# Designing a nanobody against a DUF3862 domain protein

The target is a DUF3862 domain-containing protein from Eubacteriaceae: MTKAQYDKITNGMTYDQVKQIIGSDGSKLSESTYKDAQGNTVNVQIFYWQGNGSSDSNANITFQGNTVASKSSYGLK

The starting binder is a nanobody, numbered sequentially along its chain: QVQLQESGGGLVQAGGSLRLSCAASGSISSVNLLTWYRQAPGKQREWVATMDSDGDTVYASSVEGRFTLSRDNAKNTVYLQMNSLKPEDTAVYYCNLFRRREDYWGQGTQVTVSS

Every structure and binding effect here comes from computation, not from measurement.

## Round 1

How do the binder substitutions N32Y and R100Y together affect the thermodynamic favourability of binding? It is predicted to go down.

In the parent, N32 in CDR1 hydrogen-bonds to target N58, and R100 in CDR3 forms a salt bridge with target D56. With two tyrosines, the binder can no longer be placed confidently. Added bulk or lost polar pairing could be responsible, but neither substitution can be blamed individually.

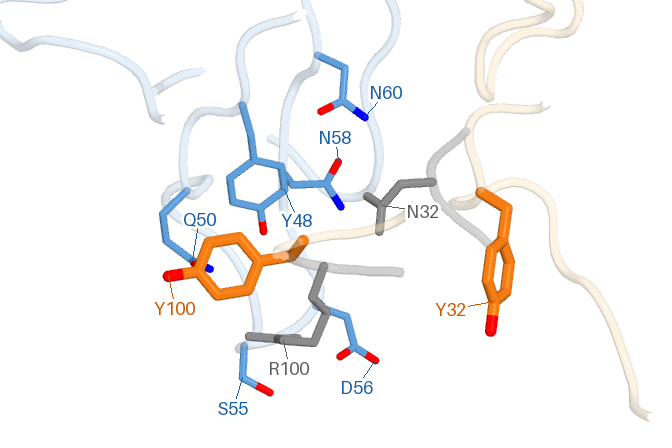
N32Y and R100Y near target D56 and N58, with old side chains in gray, new ones in orange and target residues in blue. Dashes in these pictures mark polar contacts in a single prediction; only those that persist from model to model count as bonds in the text.

## Round 2

Do V58L and R101Y improve recognition of the target? No, predicted recognition is about the same.

In CDR2, the valine packs against target S70, while the longer leucine meets A69. In CDR3, position 101 trades a hydrogen bond to target S27 for packing against Y48. Each contact seems to be exchanged for one of similar value, although opposing effects could also cancel. The parent stays.

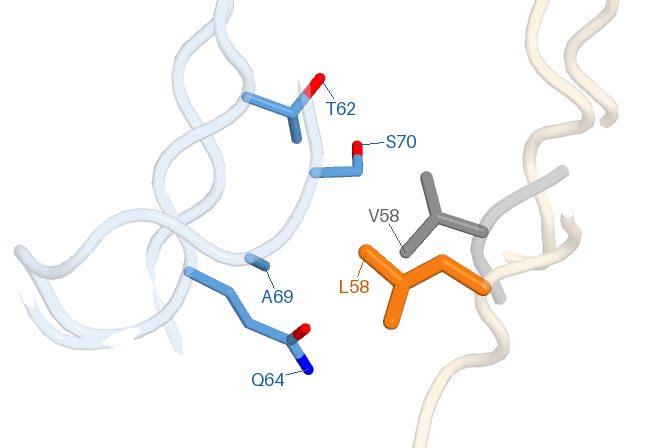
V58L beside target T62, Q64, A69 and S70.

## Round 3

Which binds more tightly, the V58F variant or the parent? The parent does, according to the prediction.

Phenylalanine replaces the compact valine resting on target S70, and no reliable binding mode emerges. A rigid ring may be too bulky to lie against this part of the target's strand.

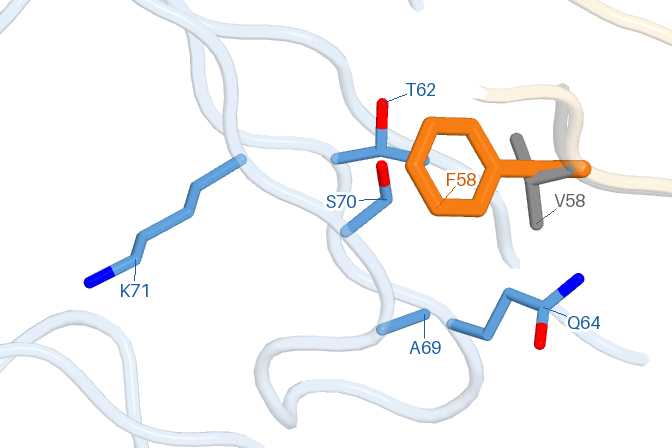
V58F laid onto the parent's pose, near target T62, Q64, A69, S70 and K71.

## Round 4

Does F98S weaken the interaction? Yes, it is expected to.

The parent's F98, in CDR3, makes a hydrophobic contact with target L29. Serine is small and polar, and the variant's position on the target becomes uncertain. Covering that leucine probably helps hold the loop in place, so F98 is kept.

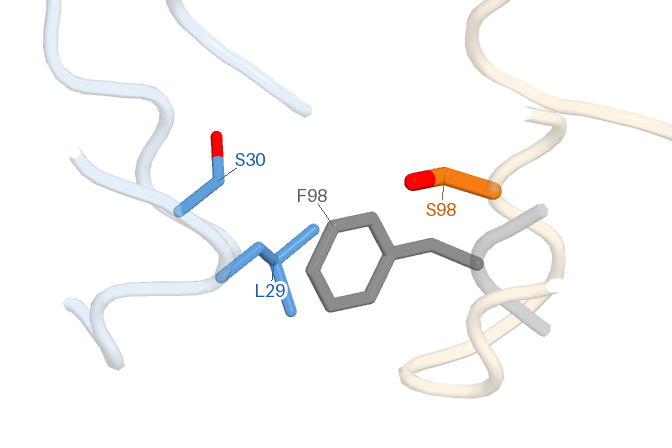
F98S beside target L29 and S30.

## Round 5

Is the L33Y variant better, worse or tied with the parent? It is predicted to be worse.

L33 in CDR1 nestles against target I46 and N60. With tyrosine there, the model finds no convincing complex. The likely problem is fit, since a long, flat ring with a hydroxyl is a poor copy of a branched aliphatic side chain.

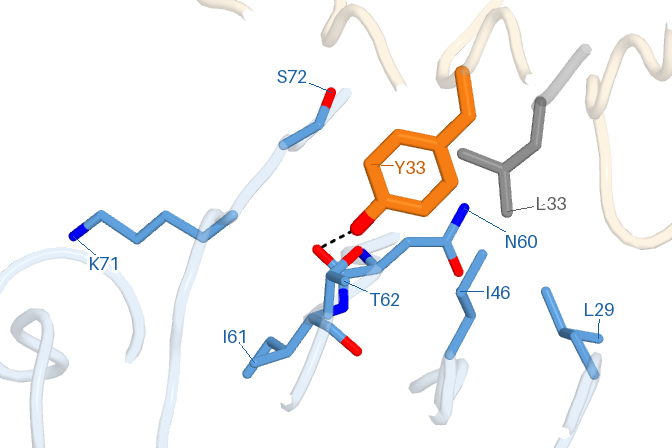
L33Y among target residues including I46, N60, T62 and S72.

## Round 6

What does V58N do to the favourability of binding? The computed favourability falls.

Asparagine is close to valine in size, yet the contact with target S70 gives way to an uncertain pose. Size alone therefore seems not to explain this position. An amide may pay to shed its water without finding a good hydrogen-bond partner.

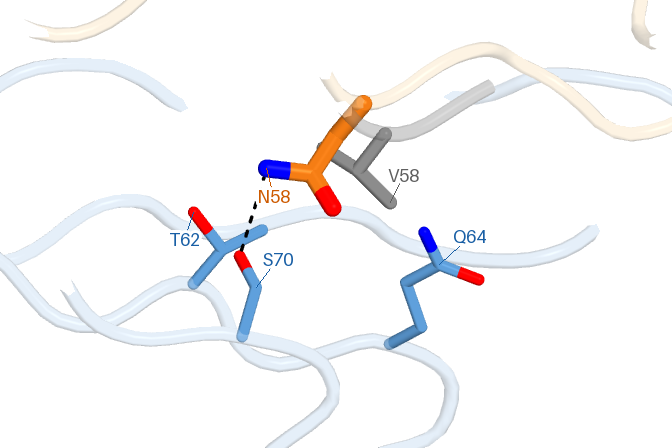
V58N near target T62, Q64 and S70.

## Round 7

Does V58Y give better recognition of the target? No, modelled recognition worsens.

Tyrosine's hydroxyl could in principle bond to target S70, where the valine packs, but the variant has no dependable placement. As with phenylalanine, the ring is the likely obstacle.

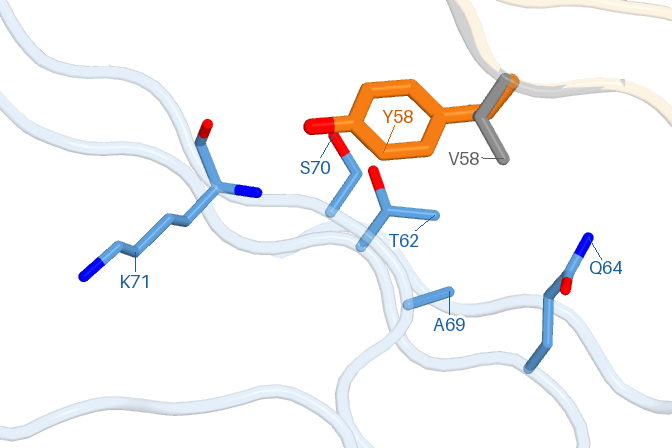
V58Y overlaid on the parent's pose, with target T62, Q64, A69, S70 and K71.

## Round 8

Between the R101H variant and the parent, which is the tighter binder? Neither, as their predicted binding looks equivalent.

Arginine's hydrogen bond to target S27 goes, and histidine both packs against Y48 and hydrogen-bonds to it. Together with round 2, this suggests that position 101 can use either partner and does not need a full positive charge. The parent keeps its arginine.

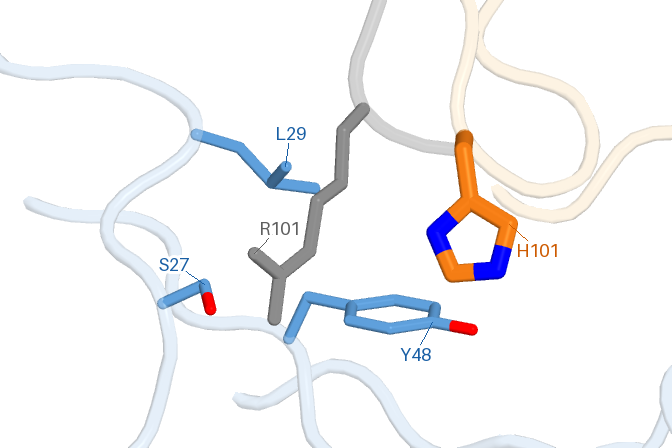
R101H near target S27, L29 and Y48.

## Round 9

Is the interaction weakened by V58W? Yes, the prediction is for weaker binding.

The largest side chain takes the place of the valine on target S70, and the docking is again unresolved. All three aromatics have now fared worse here, which points to limited room.

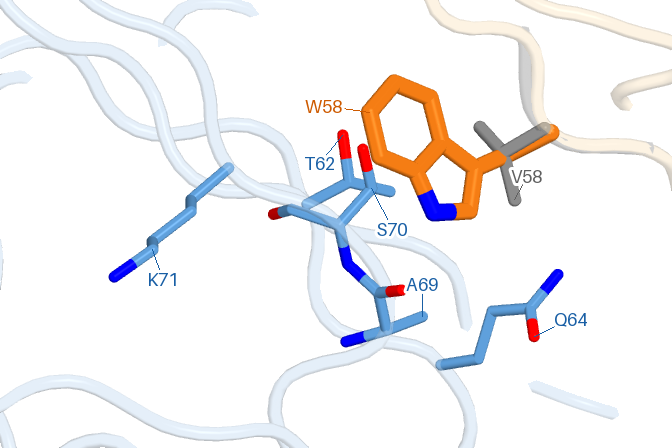
V58W superimposed on the parent's pose, beside target T62, Q64, A69, S70 and K71.

## Round 10

Does Y59H come out better, worse or tied? Better, in the prediction.

Y59 in CDR2 hydrogen-bonds to target Q64 through its backbone, whereas the histidine only grazes that residue. Elsewhere, binder R101 gains packing against target L29 and Y48. The local contacts do not explain the improvement, which may come from a small shift in how the binder sits. Y59H joins the parent.

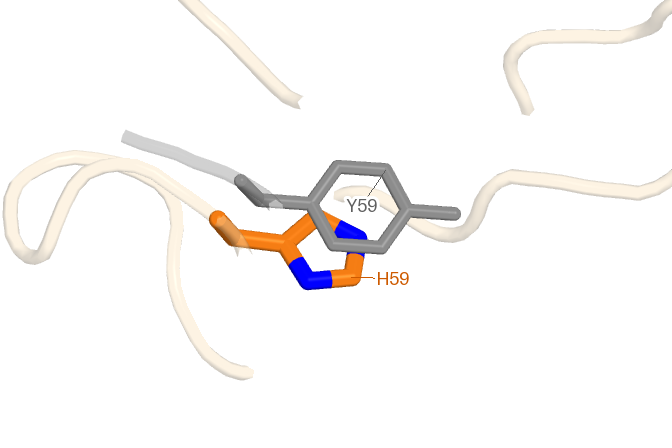
Y59H, with no target residue close enough to be drawn.

## Round 11

How does the favourability of binding respond to S30G and V31N in the binder? It is predicted to rise substantially.

Neither of these CDR1 positions touches the target consistently in the parent, and the new G30 still does not. N31, however, hydrogen-bonds to target N58 and S72 and packs against S73 and Y74. An amide can both donate and accept hydrogen bonds, which suits this polar patch.

The interface adjusts around it. Binder N32 loses its bond to target N58, and binder Y37 loses one to target S30, which F98 now packs against. Binder V58 moves from target S70 to A69.

N31 is the visible source of new contacts, but glycine may help the loop bend into place, so the credit belongs to the pair. Both are carried forward.

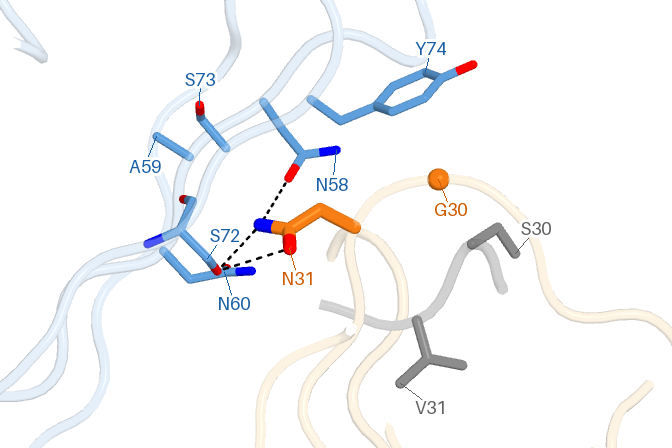
S30G and V31N, with the old binder laid onto the new pose, near target N58, N60, S72, S73 and Y74.

## Round 12

Is the target recognized better after R100G? Yes, computed recognition improves.

The salt bridge to target D56 disappears, and the glycine only brushes target L29, Y48 and N58. Binder R101 also loses its hydrogen bond to S27. These contacts do not account for a gain. Perhaps the salt bridge barely repays the cost of desolvating and ordering arginine, while glycine lets CDR3 settle more comfortably. R100G enters the parent.

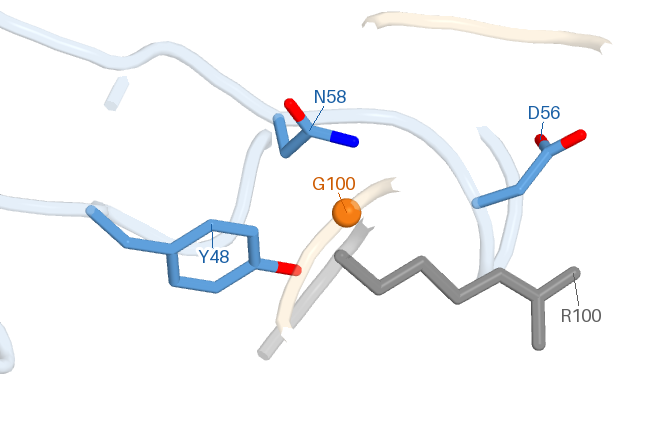
R100G beside target Y48, D56 and N58.

## Round 13

Which holds the target more tightly, the V58L variant or the current parent? Neither is predicted to have an edge.

Valine touches target A69, and leucine extends that packing to T62 and S70. Binder Y37 picks up target S32, but H59 loses the backbone hydrogen bond that it makes to target Q64 in the current parent. The gains and the loss may offset each other, and valine stays.

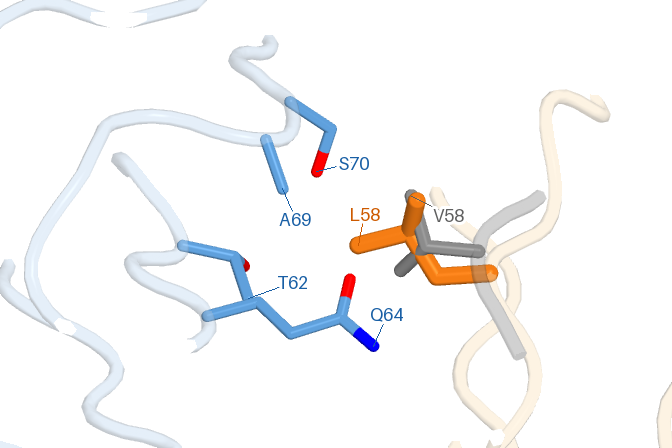
V58L against target T62, Q64, A69 and S70.

## Round 14

Does L33S loosen the interaction? Yes, and the predicted loss is large.

Leucine's packing against target I46 and N60 shrinks to glancing contacts with N60 and S72. Binder N31 also loses its hydrogen bonds to target N58 and S72 and its packing on S73. New contacts from binder Y37 to target S32, and from binder S53 to target S72, do not compensate.

L33 appears to be a hydrophobic anchor that also positions N31, and it is retained. With tyrosine also worse, both size and character seem to matter.

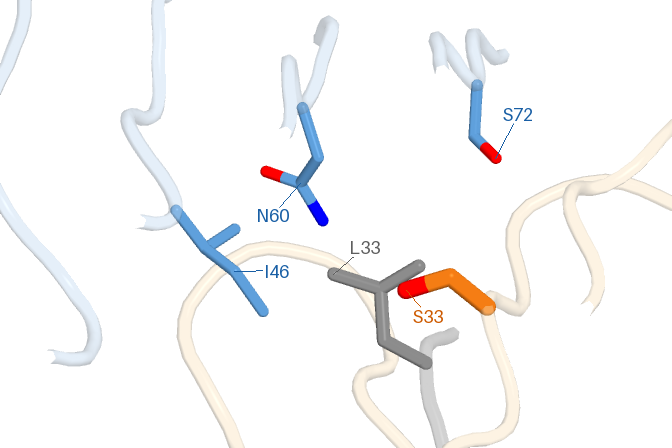
L33S near target I46, N60 and S72.

## Round 15

Are V58L and E102D together better, worse or a tie? The prediction is a tie.

Leucine again spreads from target A69 to T62 and S70, and binder H59 again loses its backbone bond to Q64. Position 102 in CDR3 has no persistent target contact with either acid. The result echoes round 13, and the parent is unchanged.

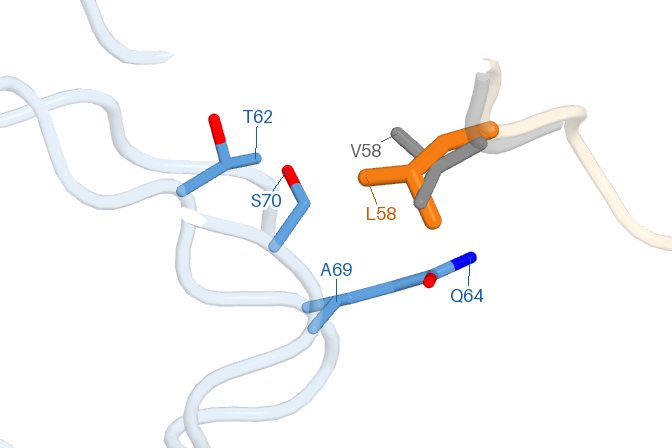
The V58L half of the pair, beside target T62, Q64, A69 and S70.

## Round 16

How does E102D alone affect the favourability of binding? It is computed to be essentially unaffected.

Aspartate keeps the charge and shortens the side chain by one carbon. Neither residue engages the target steadily, so there is probably little to gain or lose. E102 stays.

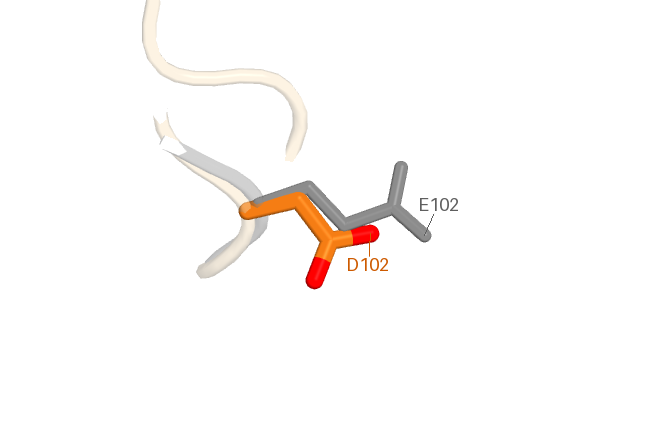
E102D, with no target residue near enough to show.

## What this target wants

The best design carries S30G, V31N, Y59H and R100G, and is predicted to bind far better than the start, with a confidently modelled interface: QVQLQESGGGLVQAGGSLRLSCAASGSISGNNLLTWYRQAPGKQREWVATMDSDGDTVHASSVEGRFTLSRDNAKNTVYLQMNSLKPEDTAVYYCNLFRGREDYWGQGTQVTVSS

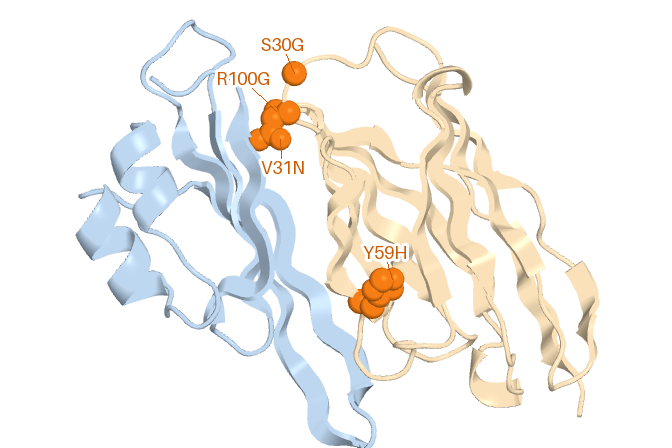
The final complex, with the target in pale blue, the binder in pale orange and the side chains that differ from the start as orange spheres.

The predictions favor two hydrophobic anchors on the binder: leucine at 33 against target I46 and N60, and phenylalanine at 98 against target L29 and S30. They also favor asparagine at 31, introduced together with glycine at 30, hydrogen-bonding to target N58, N60 and S72.

Binder position 58 does best with a modest aliphatic side chain, valine or leucine, near target A69. Histidine at 59 and glycine at 100 are preferred to the original residues for less clear reasons, and the salt bridge to target D56 appears dispensable. Binder position 101, next to target L29 and Y48, looks tolerant, and either acid serves at 102.

The binder's framework supplies the rest of the modelled interface. W47 pairs backbone to backbone with target T33 and packs against Y34, V44 and Q64. Binder E46 and A60 also rest on target Y34, while E46 and S62 bond to the backbone of target K35. These positions were never varied, so their importance is inferred from contacts alone.

The predictions argue against aromatics or asparagine at binder position 58, serine or tyrosine at 33, serine at 98, and paired tyrosines at 32 and 100.